# Tuning a minibinder against a LytTR family regulator

The target was a LytTR family transcriptional regulator from a Flavobacteriales bacterium.

Target sequence: MQPIFIHTGKHFQRLELSEVLWVEALKDYILLYTNDTRYIVNRTMKEIEKKLMPYNFCRVHRSFIVNMSHISAIHSTSLMLGDQKEIPIGKMYRELLLDRVKKL

Starting binder: MSEFLREYKRLMRDAKEAIEAGDKEAKARVKDEIIQFMPDNPVKLANEYEGEYEALKAAVEALLQ

In silico complex, binder last:
Amino acid sequence: MQPIFIHTGKHFQRLELSEVLWVEALKDYILLYTNDTRYIVNRTMKEIEKKLMPYNFCRVHRSFIVNMSHISAIHSTSLMLGDQKEIPIGKMYRELLLDRVKKL
Amino acid sequence: MSEFLREYKRLMRDAKEAIEAGDKEAKARVKDEIIQFMPDNPVKLANEYEGEYEALKAAVEALLQ
Repeated sequence: MQPIFIHTGKHFQRLELSEVLWVEALKDYILLYTNDTRYIVNRTMKEIEKKLMPYNFCRVHRSFIVNMSHISAIHSTSLMLGDQKEIPIGKMYRELLLDRVKKL
Repeated sequence: MSEFLREYKRLMRDAKEAIEAGDKEAKARVKDEIIQFMPDNPVKLANEYEGEYEALKAAVEALLQ
């Protein structure tokens, strides 16, 4: 996956999208979560969802977008990223998530 | 009192003080501290500290202007 740059308010910071686990909504900003750190970006959920769609990210809640490459399990109302990070799945988003995952 | 609540209260106090002083350096520093404090398990936090979590997110927005 190609690296991208995000604007942190004072400079552009290189970000490896493969390291991003999930995105969380604030009001006018969003938080990007990695294992090591968190980045704040002046984008709406709608904007960041569109930008991340080509890179295997999926919106799963009005407040959350996840990197599908890191999903370890999908439960009825939540999903796991690895073994300790649990993200809620909004009822309106569950079908879209399930349509995008490859099932055997 | 839990360690989460102690740190939460400190951060909210520091945010209020930075905003009231109009101290841009303090606002940036407290914003970064809150971001690092944000939980990495949203489901667990929503079950125990939903109000505090929402207040932290609002504080980050206020610290950013």

Every structure and every change in binding described here was predicted by a computer model, not measured.

## 1. K27M and L64H

With K27M and L64H, the binder ranked better, and this mutant became the parent sequence. Near the binder's C-terminus, H64 kept leucine's packing against target Y29 and I40 and added a hydrogen bond to target N42. Binder position 27, in helix 2, made no lasting contact before or after. Histidine therefore seems the likelier contributor, although neither swap was tested alone.

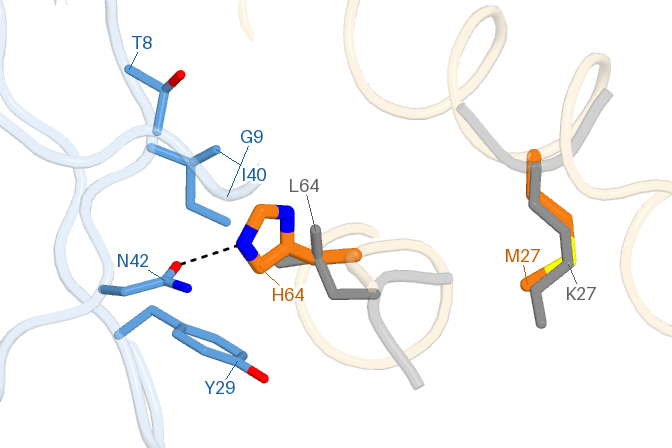
L64H and K27M, with old side chains in gray, new ones in orange, and target residues including Y29, I40 and N42 in blue. Only one of the repeated predictions is pictured each time, with dashes for its possible hydrogen bonds; the text goes by what most predictions agree on, which may be fewer bonds.

## 2. I35V and F37L

The helix 2 swaps I35V and F37L ranked far worse. The shorter valine still touched target L31, R38 and I40, but the backbone hydrogen bond to R38 was gone. Binder F37 had only grazed that arginine, and leucine found no steady partner. A looser fit at 35 may have contributed, though the two effects cannot be separated.

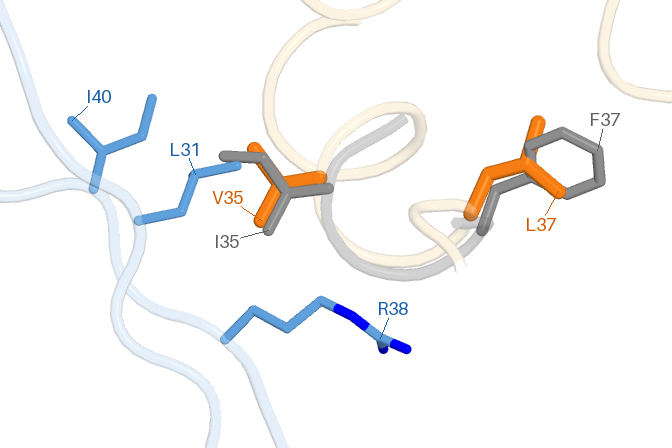
I35V and F37L beside target L31, R38 and I40.

## 3. I35E and Q36D

Together, I35E and Q36D ranked far worse, and the model could not place the binder reliably. In the parent sequence, I35 lay against target L31, R38 and I40, while Q36 hydrogen-bonded to target T37 and R38. Burying a carboxylate against hydrophobic side chains is costly, which plausibly outweighed any attraction to the arginine.

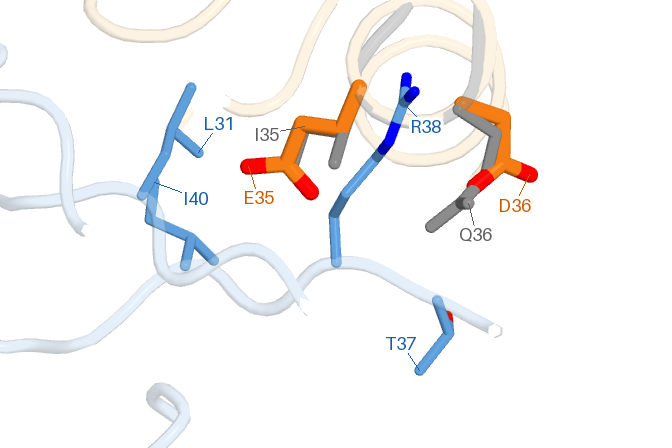
I35E and Q36D overlaid on the parent's pose, with target L31, T37, R38 and I40.

## 4. Q36R

On its own, Q36R ranked worse. Arginine kept none of glutamine's hydrogen bonds to target T37 and R38. The salt bridge from binder D40 to target R38 also disappeared, as did the bond from binder H64 to target N42. In this pose, the shorter, neutral glutamine apparently suited a site beside a positive charge.

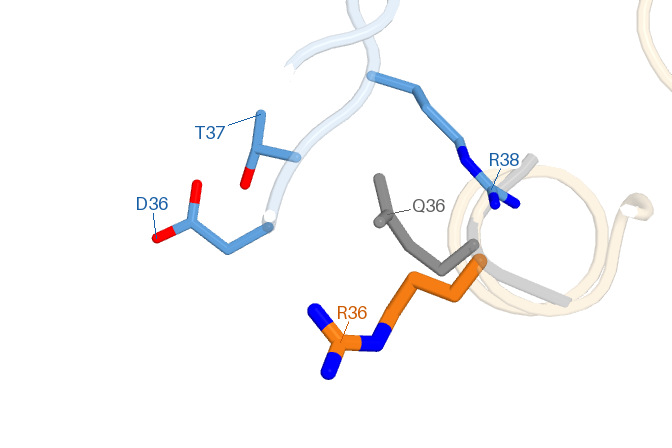
Q36R near target D36, T37 and R38.

## 5. M38Q

The M38Q mutant ranked far worse and had no dependable docked structure. Binder M38, in helix 2, had hydrogen-bonded to target R38 through its backbone. Glutamine could offer the same bond, so that contact does not explain the drop.

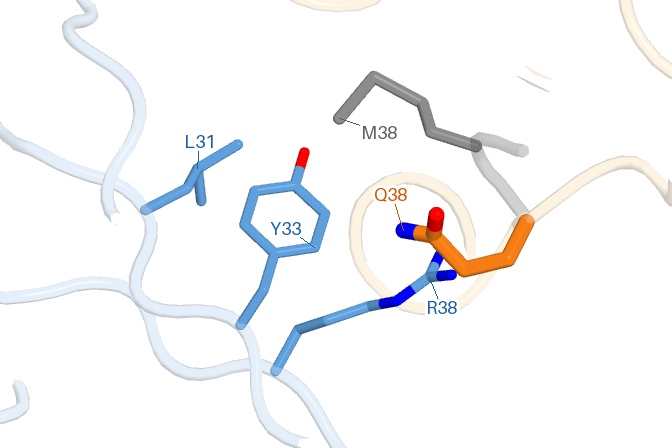
M38Q overlaid on the parent's pose, with target L31, Y33 and R38.

## 6. Q36I and N41F

Combining Q36I with N41F gave a mutant that ranked far worse. Binder Q36 had bonded to target T37 and R38, while binder N41 had bonded to the backbone of target Q84 and leaned on E86. Neither hydrophobic replacement held on to the target, and the binder docked differently. Losing polar side chains at both sites is a plausible cause.

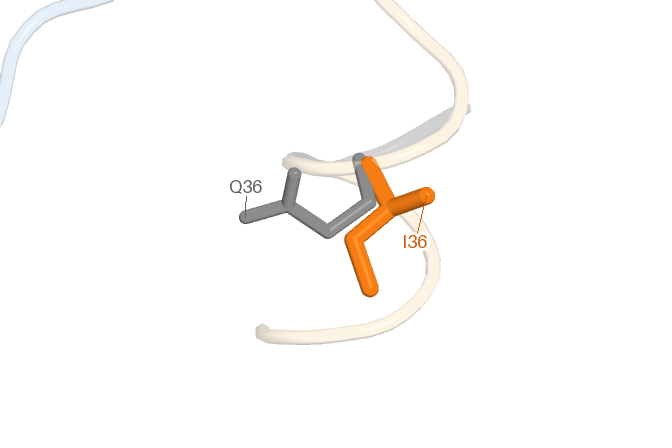
Q36I with the parent overlaid on the mutant's pose and no target residues drawn.

## 7. P42L and K57R

P42L and K57R ranked far worse as a pair, leaving the binder's placement uncertain. P42 in helix 2 had nestled against target W22, F64 and I87. K57 in helix 3 had formed a salt bridge with target E24 and touched L26. Both replacements are bulkier, so crowding at either site could be responsible.

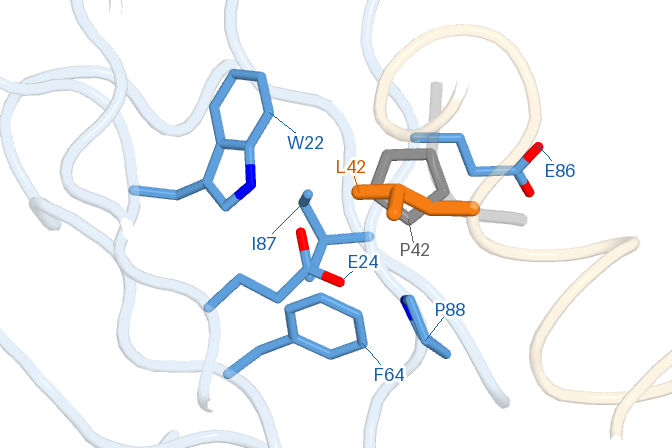
P42L among target residues including W22, F64 and I87.

## 8. K31R and Q36I

The mutant carrying K31R and Q36I ranked far worse, and no trustworthy pose emerged. Binder K31, in helix 2, had rested on target I40, and isoleucine could not reproduce the side-chain hydrogen bonding of binder Q36. Both mutants containing Q36I fared badly, which casts suspicion on that swap without isolating it.

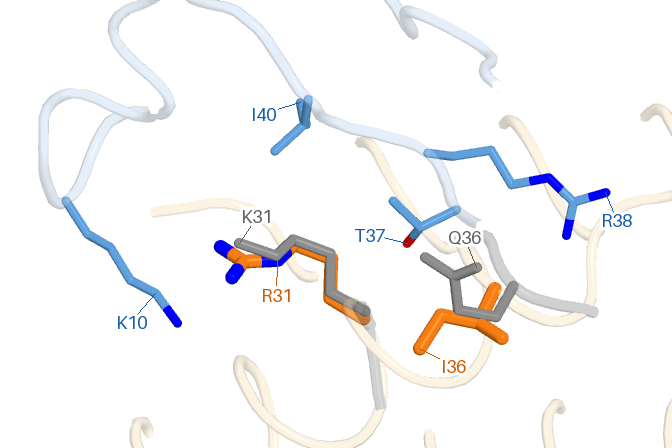
Q36I and K31R with target K10, T37, R38 and I40.

## 9. V43A and K57E

Swapping in V43A and K57E made the design rank far worse, with no reliable arrangement of the complex. Binder V43 had packed along target E86, I87 and P88 and shared a backbone hydrogen bond with E86. Alanine offers less packing surface, while K57E put an acid where lysine had paired with target E24. Either could have hurt.

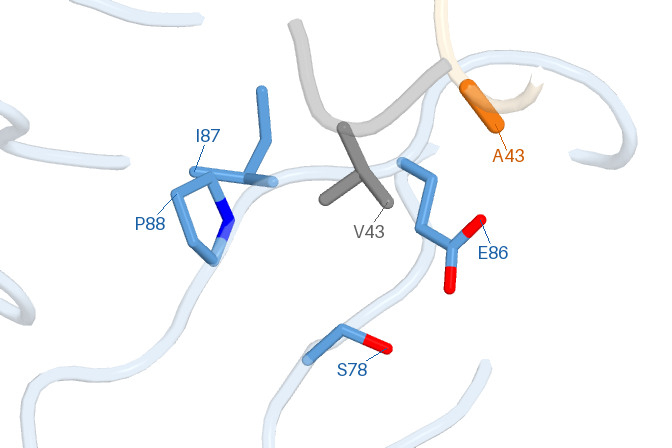
V43A overlaid on the parent's pose, with target E86, I87 and P88.

## 10. P42S

The single swap P42S ranked better and was carried forward. Serine gave up proline's packing on target W22, F64 and I87 for a hydrogen bond to target K85, and the binder shifted. Binder P39 now met target Y33 and bonded through its backbone to K85, while binder M38 reached target E24.

In exchange, binder I35 and Q36 lost hydrogen bonds to the target's T37–R38 stretch. The small polar residue seems to have let helix 2 settle into a more favorable position.

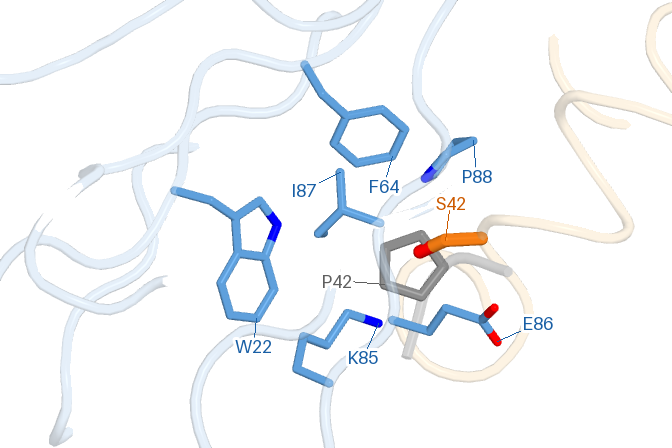
P42S with target residues including W22, F64, K85 and I87.

## 11. Q36W and P39V

Adding Q36W and P39V produced a mutant that ranked better and became the new parent sequence. Binder V39 retained proline's packing on target W22 and Y33 and its backbone bond to K85. Binder Q36 had only brushed target R38 since the shift, which may be why it was now replaceable, and tryptophan made no stable contact.

Elsewhere, binder M38 and H64 lost their packing on target E24 and Y29, respectively. The contacts do not account for the gain.

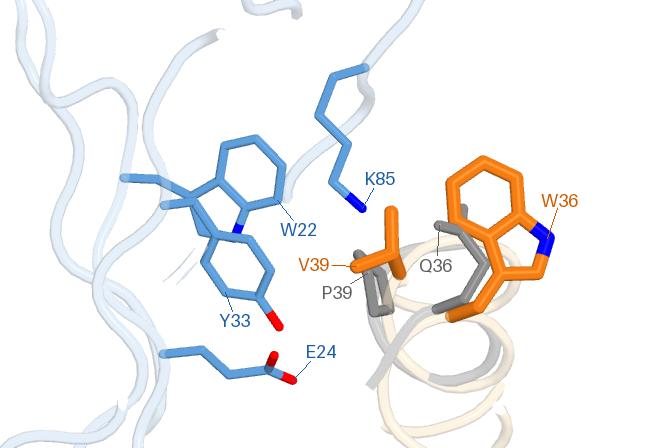
P39V and Q36W with target W22, E24, Y33 and K85.

## 12. I35F

I35F ranked far worse, and the mutant could not be docked with confidence. Isoleucine had fitted against target L31, Y33 and R38. Phenylalanine is also hydrophobic, so the problem was probably the size and shape of its rigid ring.

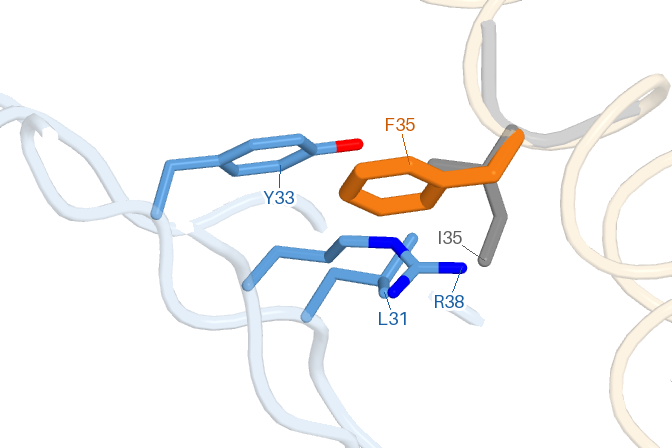
I35F overlaid on the parent's pose, with target L31, Y33 and R38.

## 13. A58G

With A58G, the design ranked about the same, and the parent sequence kept its alanine. That helix 3 methyl group had rested against target K27, which glycine scarcely reached. The contact appears to have mattered little.

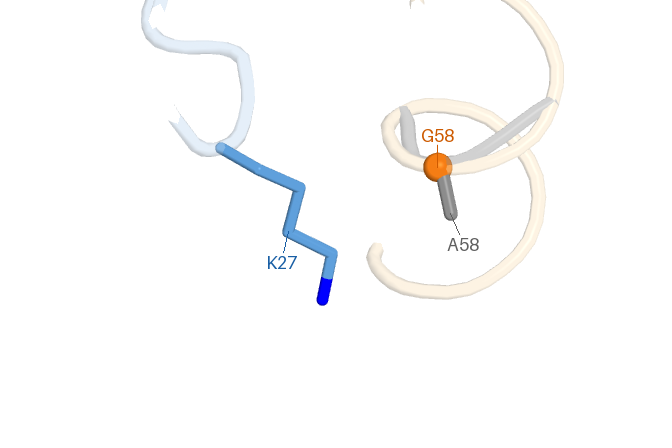
A58G beside target K27.

## 14. D32E and K57Y

The D32E and K57Y mutant ranked far worse and lacked a convincing pose. Binder D32 had formed a salt bridge with target R38. Binder K57 by now lay along target A25, L26 and K27, hydrogen-bonding to the A25 backbone and to S63. A broad tyrosine ring might fit poorly there, although the longer acid at 32 could also have contributed.

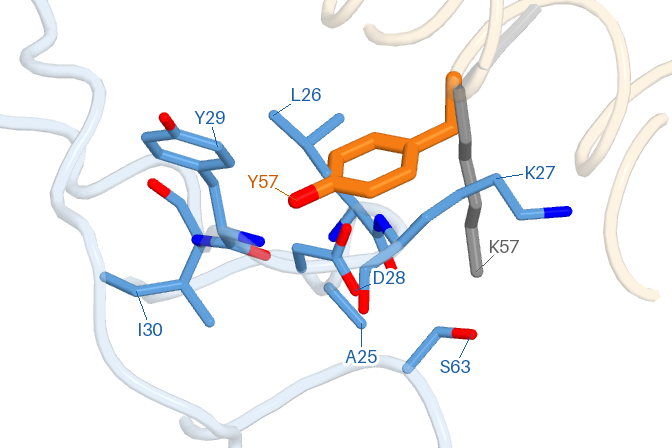
K57Y overlaid on the parent's pose, with target residues including A25, L26, K27 and S63.

## 15. A46D

A46D, in helix 2, ranked far worse. Alanine had sat against target P88, whereas aspartate formed a salt bridge with target K27 in a different pose. The charge probably suited the nonpolar proline surface poorly, and the new ion pair apparently did not compensate.

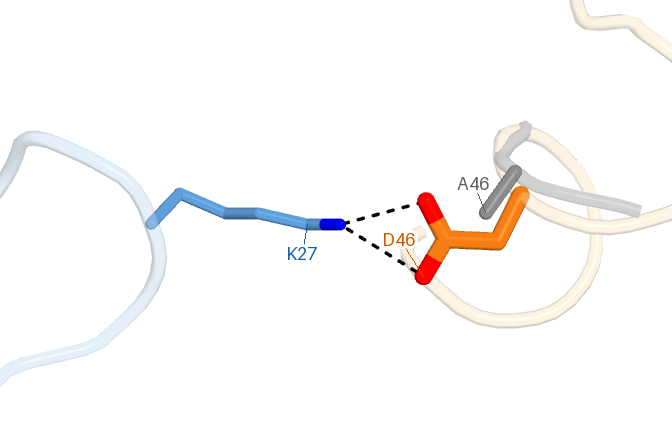
A46D and target K27, with the parent overlaid on the mutant's pose.

## 16. A46E

At the same position, A46E also ranked far worse than the parent sequence. Again the binder changed pose, trading its contact with target P88 for a salt bridge to target K27. Two acids of different lengths gave the same result, suggesting that this site preferred something small and uncharged.

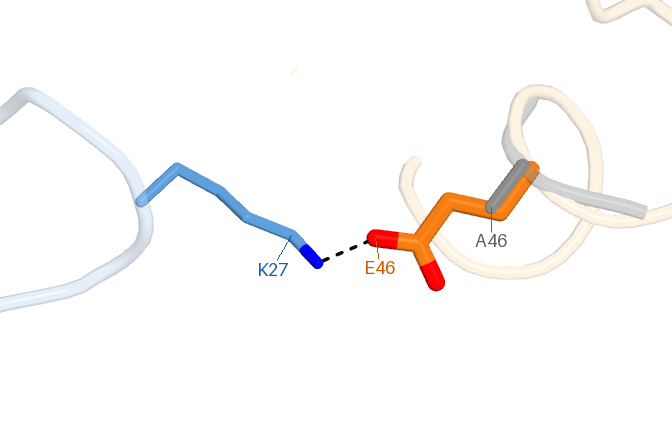
A46E and target K27, with the parent overlaid on the mutant's pose.

## 17. K57P and E61G

Introducing K57P and E61G left the design ranking far worse, with its docking unresolved. The swaps removed lysine's contacts around target A25 and S63, along with the glutamate that had hydrogen-bonded to the backbone of target K27, D28 and Y29. Proline and glycine also tend to destabilize helices, so helix 3 itself may have suffered.

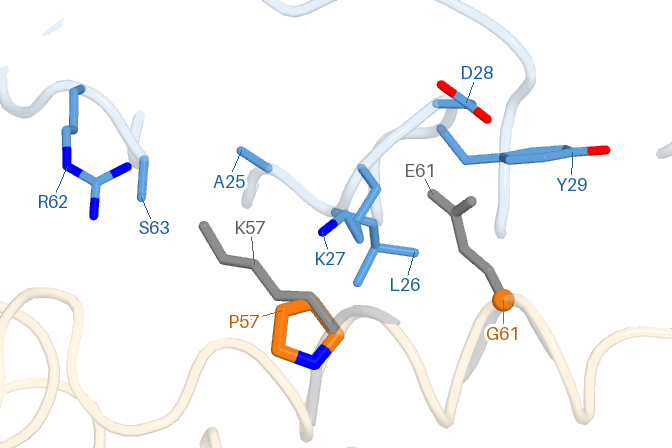
K57P and E61G overlaid on the parent's pose, with target A25 through Y29, R62 and S63.

## 18. V39E and E61A

V39E with E61A ranked far worse. Binder E39 preserved valine's contacts with target W22, Y33 and K85. Binder A61, however, touched only target Y29 and lost glutamate's hydrogen bonds to the loop backbone. That points toward E61A, but placing a charge against aromatic rings may have had its own cost, and binder I35 also lost contact with target Y33.

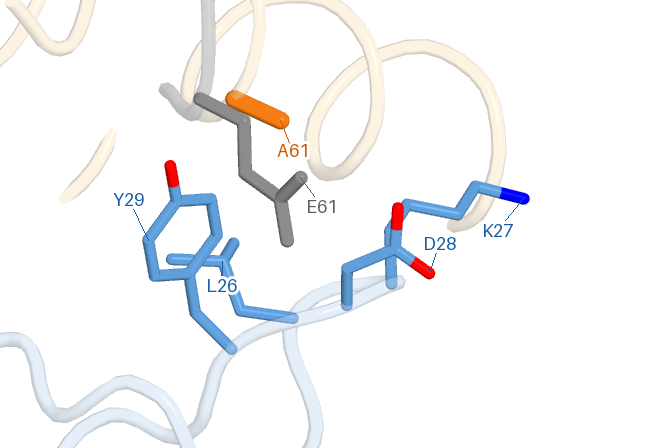
E61A beside target L26, K27, D28 and Y29.

## What this target wants from a binder

The best design was mutant 11, which carried K27M, Q36W, P39V, P42S and L64H. It ranked far better than the starting binder, and its interface was predicted with confidence.

Final binder: MSEFLREYKRLMRDAKEAIEAGDKEAMARVKDEIIWFMVDNSVKLANEYEGEYEALKAAVEALHQ

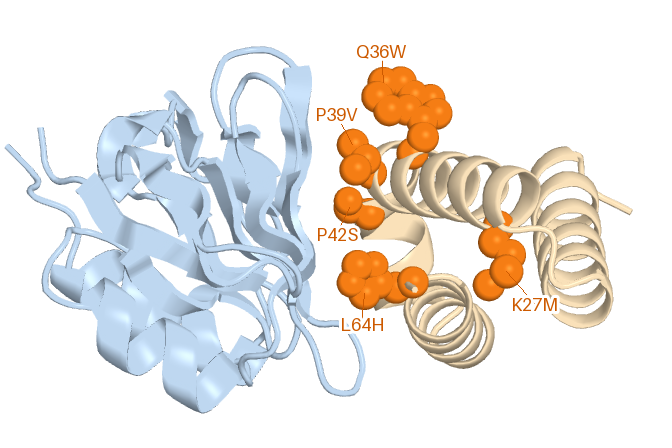
The final complex, with the target in pale blue, the binder in pale orange and side chains changed from the start as orange spheres.

On binder helix 2, the predictions favor closely fitting nonpolar side chains against the target's strands. These were isoleucine at 35 against target L31, Y33 and R38, valine at 39 against W22 and Y33, and valine at 43 and alanine at 46 against P88. Serine at 42, bonded to target K85, was the only swap to improve the ranking by itself. Binder D32 supplied a salt bridge to target R38.

On helix 3, they favor lysine at 57 and glutamate at 61, whose slender polar side chains reached the target backbone between A25 and Y29. Both were changed only in double mutants, so their individual worth is inferred. Binder Y53 and E54 paired with target E24 and R62 but were never varied, and binder H64 rested on target I40.

The predictions argue against an aromatic ring at binder position 35, acids at 46 and helix breakers at 57 and 61, as well as glutamine at 38 in the earlier pose. They also suggest rechecking contacts whenever a binder shifts, since Q36 appeared valuable in one pose and replaceable in the next.